# Fitting a minibinder to Endonuclease V

A phenylalanine sits on a loop of Endonuclease V from *Frankliniella fusca*, with both helices of a 65-residue minibinder gathered around it. Other target loops and strands complete the site. Every structure and binding outcome here comes from computation, and none from measurement.

Target sequence: MADSNIVIVLLALSCSEGRRIQSFAGPYIVVPKKLYDCESYDSEKLAWTYKARATHYKPTQPLDPIRFTGNITGRALINDSSQVSFKLDIRSNNQWKHNALVLNFVKGTGCTTLFKAAPFVADFMGYLYSPIPCAMKPGFFAFRDMPVQIQFRNVPAFPYGEYRTHFEVKDYGGAYPLFCSSGEAMVIPKP

Starting binder: MNVEIDFNPFKEIFEEKIEQLEEEVKKSKGKHGEKEVERLEKMKKRNERQMQQFYEALEDIFEDQ

Folding the sequences together gives this model.
Amino acid sequence: MADSNIVIVLLALSCSEGRRIQSFAGPYIVVPKKLYDCESYDSEKLAWTYKARATHYKPTQPLDPIRFTGNITGRALINDSSQVSFKLDIRSNNQWKHNALVLNFVKGTGCTTLFKAAPFVADFMGYLYSPIPCAMKPGFFAFRDMPVQIQFRNVPAFPYGEYRTHFEVKDYGGAYPLFCSSGEAMVIPKP
Amino acid sequence: MNVEIDFNPFKEIFEEKIEQLEEEVKKSKGKHGEKEVERLEKMKKRNERQMQQFYEALEDIFEDQ
Repeated sequence: MADSNIVIVLLALSCSEGRRIQSFAGPYIVVPKKLYDCESYDSEKLAWTYKARATHYKPTQPLDPIRFTGNITGRALINDSSQVSFKLDIRSNNQWKHNALVLNFVKGTGCTTLFKAAPFVADFMGYLYSPIPCAMKPGFFAFRDMPVQIQFRNVPAFPYGEYRTHFEVKDYGGAYPLFCSSGEAMVIPKP
Repeated sequence: MNVEIDFNPFKEIFEEKIEQLEEEVKKSKGKHGEKEVERLEKMKKRNERQMQQFYEALEDIFEDQ
């Protein structure tokens, strides 16, 4: 009888609550979705290789940390003479908008700036990371069910959305990277 | 400073989202929703502040280099 009217009223109330007009940016968490090889390079020829998978994010348990399992192997030193670049594309109108953020750490501080801006990277490096002098040292590090909080230092607000990431490290002046990683992630409001 | 930063796509997307909020404010004025219009205006202002906070935070990370 009135069940259809009740549903219509409830839908109207949900729309009028402003949940569809949420903040575009603010306190956040990062939910990794995919991790894949960089298309531009043969991943087997990179000096640094890795495998990683993440646990599924559970919206009903937002305080349960995302955990990572995998390993990283390096055959070359990465330090402050290395070049680091980071690029984000953002999903808008069912398309990737390219180069929403482009960071290039051109000279003298690449390793230091990376770990300063993204301290969570140290968790994936384990004992291969040395802070002073800054280095990612050759070797092997494995992790299993390792909780990692992906937070950028001193960035209290971030635009929410779906992102595609690209990260490279190469020797200064080098044409081929030492390390390359691509992926997709969501940035969502902090619970 | 040896860092190059480009915010143009974020600025374009942010401006588009602000225009969408402005359209919603206009629609709400026709629905006797003065409280809803006020709420939407506050949400727009909060979004503008938070985007500015994001831009400033990224610039600060790299100005110390």

That phenylalanine is the target's F24. Each variant makes replacements in the binder and is compared with the baseline, the best design up to that point.

## E4S

Binder E4, in the opening loop, grazes target V102, L103 and N104. Does E4S make the binder stick better? No, predicted binding stays roughly where it is. Serine still brushes V102 and L103, suggesting that the charge contributes little.

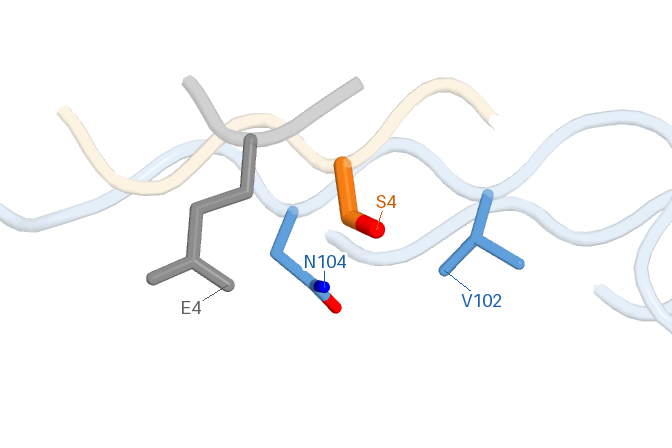
E4S near target V102 and N104, with the old side chain gray, the new one orange and target residues blue. The close-ups each come from a single predicted structure, whose polar contacts are dashed; the text goes by what most predictions agree on, which may be fewer bonds.

## Q53F

Binder Q53, on the second helix, lightly touches target P156 and A157. Would Q53F help or hurt? It helps in the prediction and enters the baseline. Phenylalanine might suit these nonpolar neighbours, but it touches them just as lightly, so the contacts leave the gain unexplained.

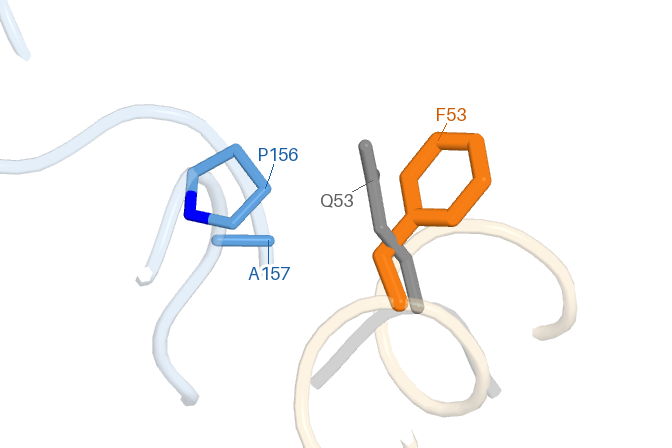
Q53F beside target P156 and A157.

## K17Y/N47Q

Binder K17, on the first helix, rests against target F24. Binder N47, on the second, also meets F24 and hydrogen-bonds to the backbone of target Q22 and F24. Does K17Y/N47Q favour or disfavour binding? It favours predicted binding, and both replacements are kept.

Tyrosine covers target I21, Q22 and F24 and takes over the bond to the Q22 backbone. The longer glutamine lies against target S23 and F24 and bonds to the backbone of F24 and A25. Together they probably satisfy the loop's polar backbone while covering its greasy side chains, though neither can be credited alone.

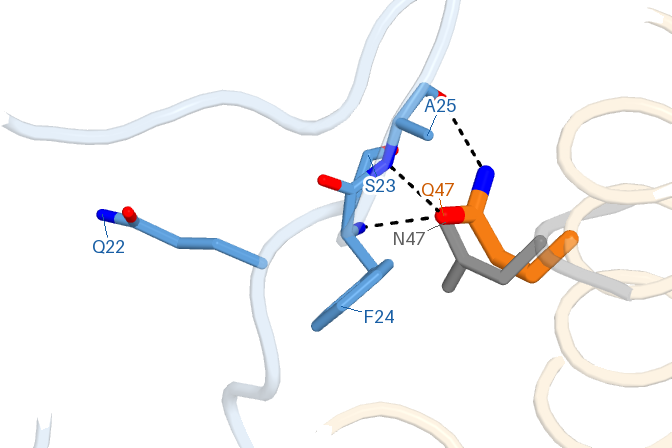
N47Q with target Q22, S23, F24 and A25.

## N2W/E24V

Binder N2, in the opening loop, contacts target V106, while binder E24, on the first helix, contacts target I21. Which binds more tightly, N2W/E24V or the baseline? Neither: they look equivalent in the model, so the baseline stays. Tryptophan keeps the V106 contact and adds a backbone-to-backbone hydrogen bond there, while valine scarcely reaches I21. A gain and a loss may cancel.

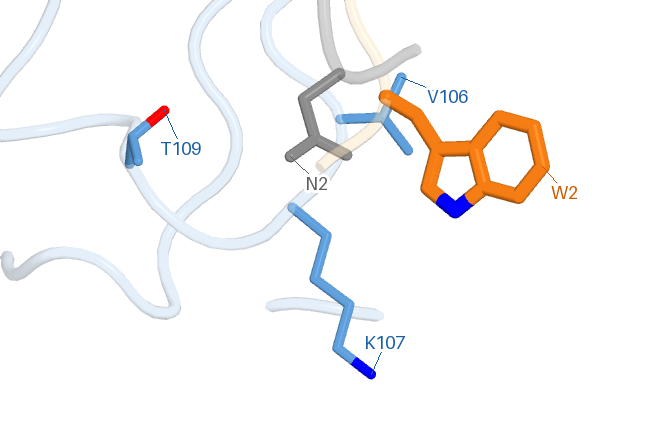
N2W near target V106, K107 and T109.

## R39Q/I61V

On the second helix, binder R39 has no lasting contact with the target, and binder I61 leans on target A117. Does R39Q/I61V strengthen binding? No, predicted binding worsens, and the pair is dropped. Glutamine makes no lasting contact either, and valine still meets A117. The smaller valine may fill its space less well, but the contacts identify no culprit.

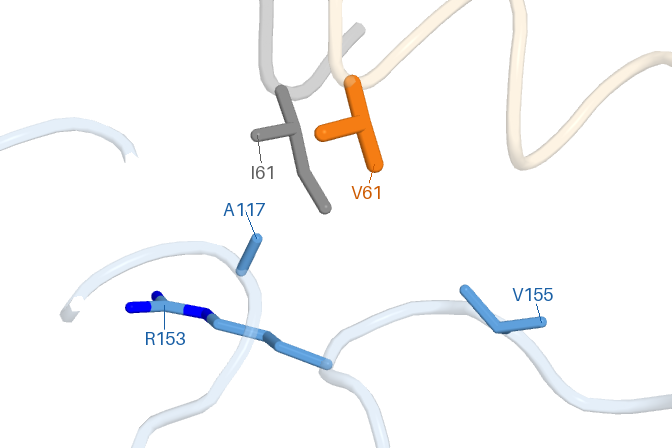
I61V with target A117, R153 and V155.

## F7W

Binder F7, in the opening loop, skims target A100 and L101. Would F7W help or hurt? Neither, by the prediction, and phenylalanine stays. Tryptophan skims the same residues, so its larger ring apparently finds little more to cover.

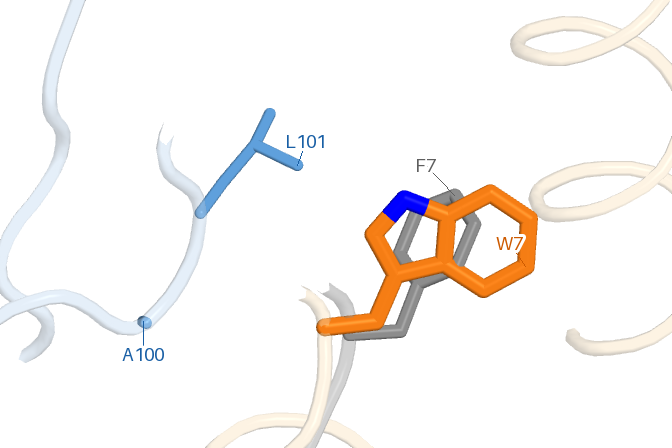
F7W near target A100 and L101.

## I5F/P9H

Binder I5, in the same loop, sits against target L103, and binder P9, early in the first helix, against target A100. Does I5F/P9H favour or disfavour binding? The model says it does neither, so the baseline stands. Each ring inherits its predecessor's partner, suggesting room for bulk but little reward for it.

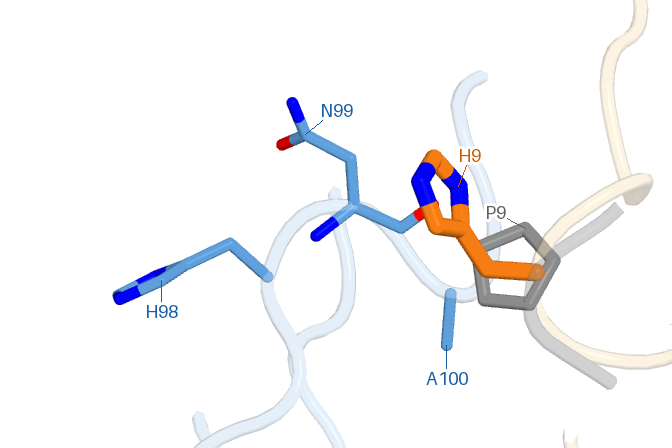
P9H beside target H98, N99 and A100.

## E24D/F54M

Binder E24 contacts target I21, and binder F54, on the second helix, covers target A157, F158 and P159. Which holds more tightly, E24D/F54M or the baseline? They are predicted to be equivalent, and the pair is set aside. The shorter aspartate only grazes I21, while methionine keeps phenylalanine's partners. This patch seems to accept a flexible nonpolar chain in place of a ring.

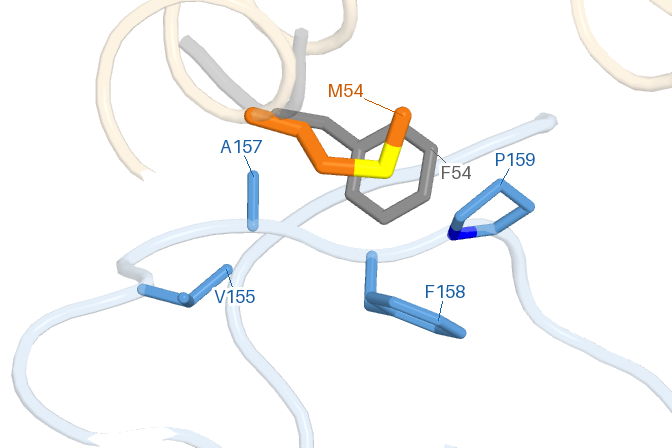
F54M against target V155, A157, F158 and P159.

## A57K/L58M

On the second helix, binder A57 meets target V155 and binder L58 meets target L101. Does A57K/L58M improve the grip? No, computed binding stays about level, and neither is kept. Lysine retains V155, perhaps through its hydrocarbon stem, and methionine extends from L101 to target F152 and V155. Binder F54 meanwhile trades target A157 for V155, so the packing may simply be rearranged.

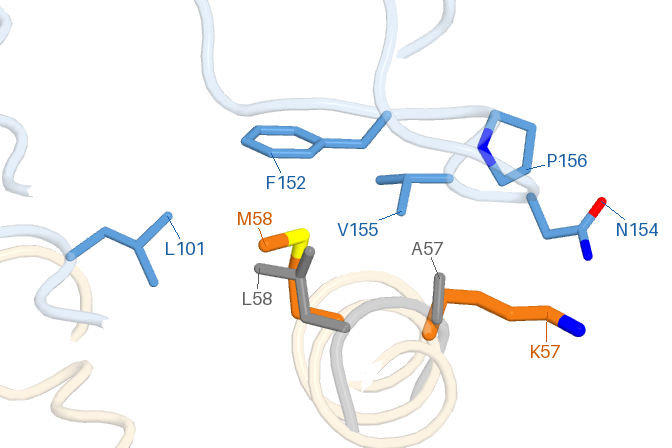
L58M and A57K among target L101, F152, N154, V155 and P156.

## M43L

Binder M43, on the second helix, lies against target I21 and Q22. Would M43L help or hurt? It helps predicted binding and joins the baseline. Leucine retains only I21, while distant binder V3 picks up target L103. A less flexible side chain may be cheaper to fix against I21, though the contacts do not settle the reason.

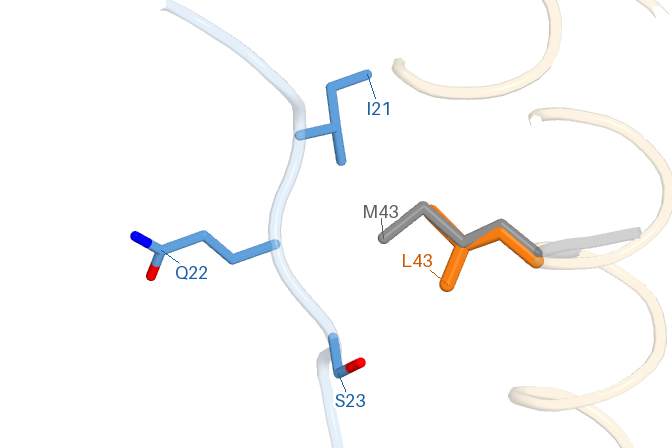
M43L near target I21, Q22 and S23.

## I13E

Binder I13, on the first helix, nestles among target F24, I90, S92 and K97. Does I13E favour or disfavour binding? It does neither in the prediction, and isoleucine stays. Glutamate keeps F24, loses I90, hydrogen-bonds to S92 and forms a salt bridge with K97. Those polar bonds may only repay the lost nonpolar contact and the cost of shedding water.

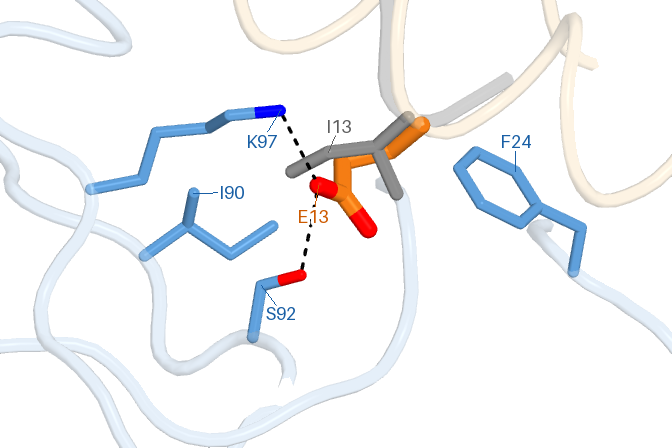
I13E among target F24, I90, S92 and K97.

## Y17K/A57I

Binder Y17 spans target I21 through F24 and bonds to the Q22 backbone, while binder A57 touches target V155. Which binds more tightly, Y17K/A57I or the baseline? The baseline, by a wide predicted margin.

The variant cannot be placed reliably on the target, so its contacts are unknown. Losing tyrosine's ring and hydroxyl could loosen the hold on the loop, and branched isoleucine could crowd V155. Since the starting design binds in the model with K17, and position 57 has tolerated lysine, neither explanation is secure.

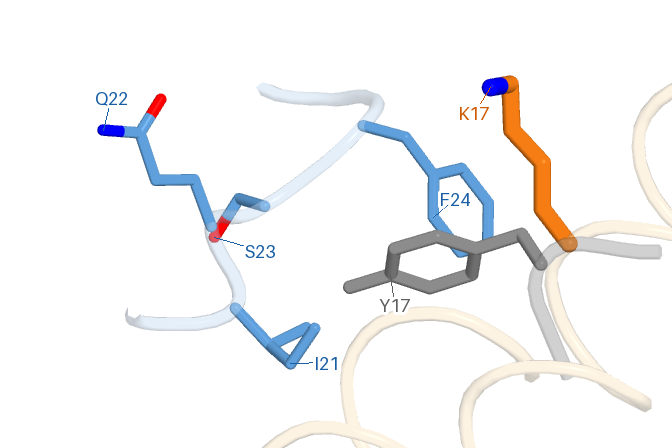
The site of Y17K, with target I21, Q22, S23 and F24.

## E4K

Binder E4 still grazes target V102, L103 and N104. Does E4K make the binder stick better? No, predicted binding hardly moves, and glutamate stays. Lysine finds no stable partner. With serine also neutral, this position appears indifferent to charge.

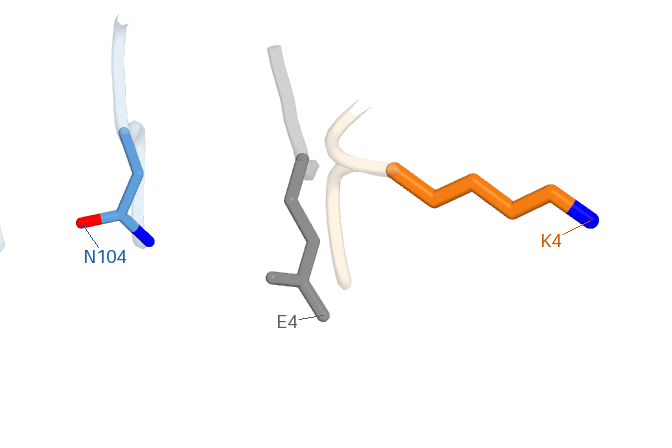
E4K near target N104.

## Q20M

Binder Q20, on the first helix, just reaches target I21. Would Q20M help or hurt? Neither, as modelled, so it is not adopted. Methionine settles more fully against I21, but with binder Y17 and L43 already there, further cover may add little.

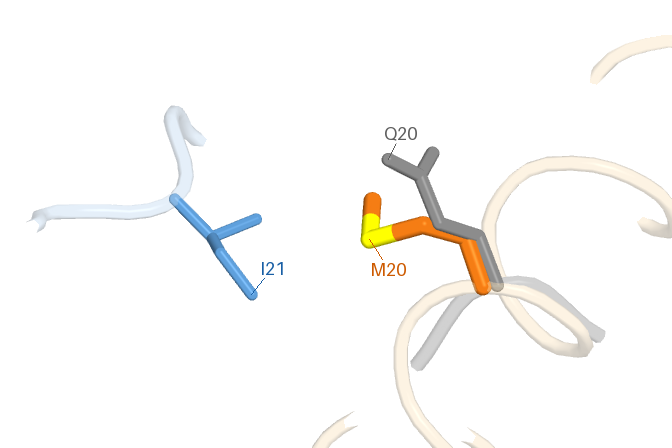
Q20M beside target I21.

## F10V

Binder F10, on the first helix, lies among target I90, A100, P159 and Y163. Does F10V favour or disfavour binding? Computationally it does neither, and the baseline is unchanged. Valine keeps only A100, but backbone hydrogen bonds appear from binder E4 to target N104 and from binder D6 to target V102. These might offset the lost ring.

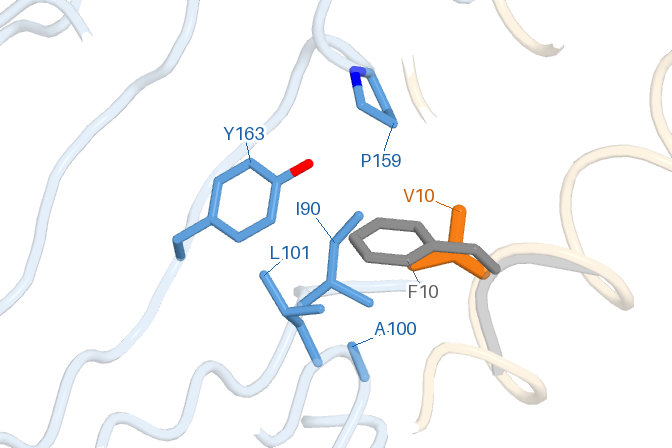
F10V with target I90, A100, L101, P159 and Y163.

## P9V

Binder P9 rests on target A100. Which binds more tightly, P9V or the baseline? The P9V variant, in the prediction, and it becomes the baseline. Valine keeps A100 and reaches target K97, while binder I13 lets go of K97 and target S92. A compact nonpolar side chain may suit the stem of K97, which histidine did not reach in I5F/P9H.

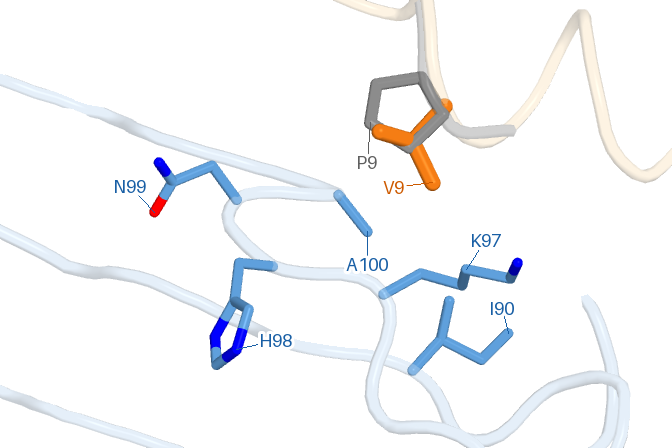
P9V with target I90, K97, H98, N99 and A100.

## Q20E

Binder Q20 remains at the fringe of target I21. Does Q20E tighten binding? No, predicted binding is about the same, and glutamine stays. Glutamate touches I21 just as faintly. As with methionine, this side chain seems to matter little.

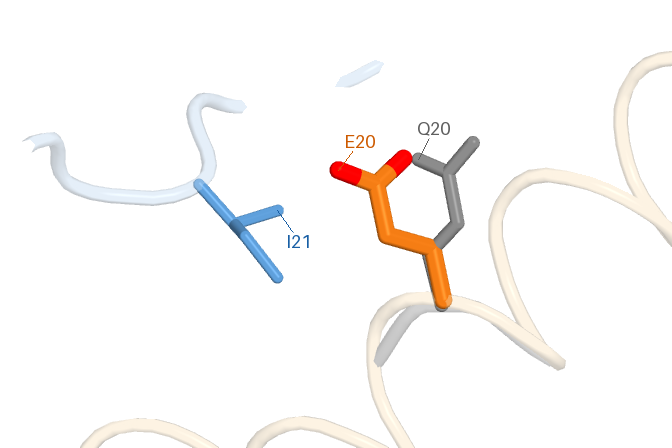
Q20E near target I21.

## What this target wants

The best design carries P9V/K17Y/M43L/N47Q/Q53F. Its modelled interface is confident, and it is predicted to bind far better than the start.

Final binder: MNVEIDFNVFKEIFEEYIEQLEEEVKKSKGKHGEKEVERLEKLKKRQERQMQFFYEALEDIFEDQ

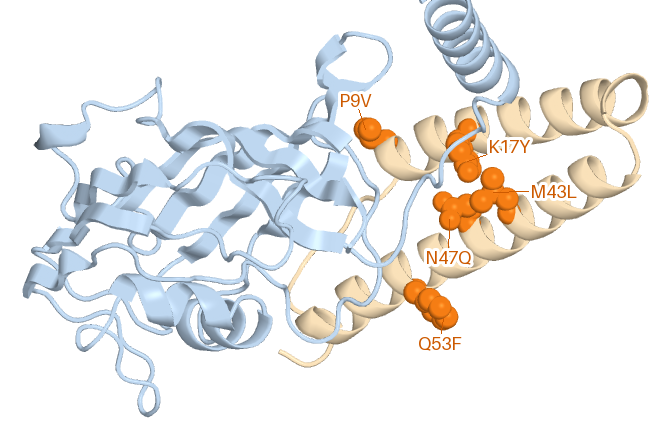
The final complex, with the target pale blue, the binder pale orange and the side chains that differ from the start as orange spheres.

The predictions favour combining nonpolar cover with backbone hydrogen bonds on the target loop from I21 to A25. Binder Y17 and Q47 provide both as a pair, while binder I13, F14 and M51 help surround target F24. They also favour leucine at binder position 43, valine at 9 against target K97 and A100, and phenylalanine at 53, although its role is unclear.

The remaining modelled interface is largely nonpolar. Binder F10 meets target A100, P159 and Y163, binder F54 covers target A157 to P159, and binder L58, I61 and F62 reach target L101, A117 and L103 respectively. Several of these positions tolerate other nonpolar side chains.

The predictions argue against R39Q/I61V and especially Y17K/A57I, each judged only as a pair. They offer little reward for bulkier rings in the binder's opening loop, charge changes at its positions 4 and 20, or a salt bridge from position 13 that costs nonpolar contact.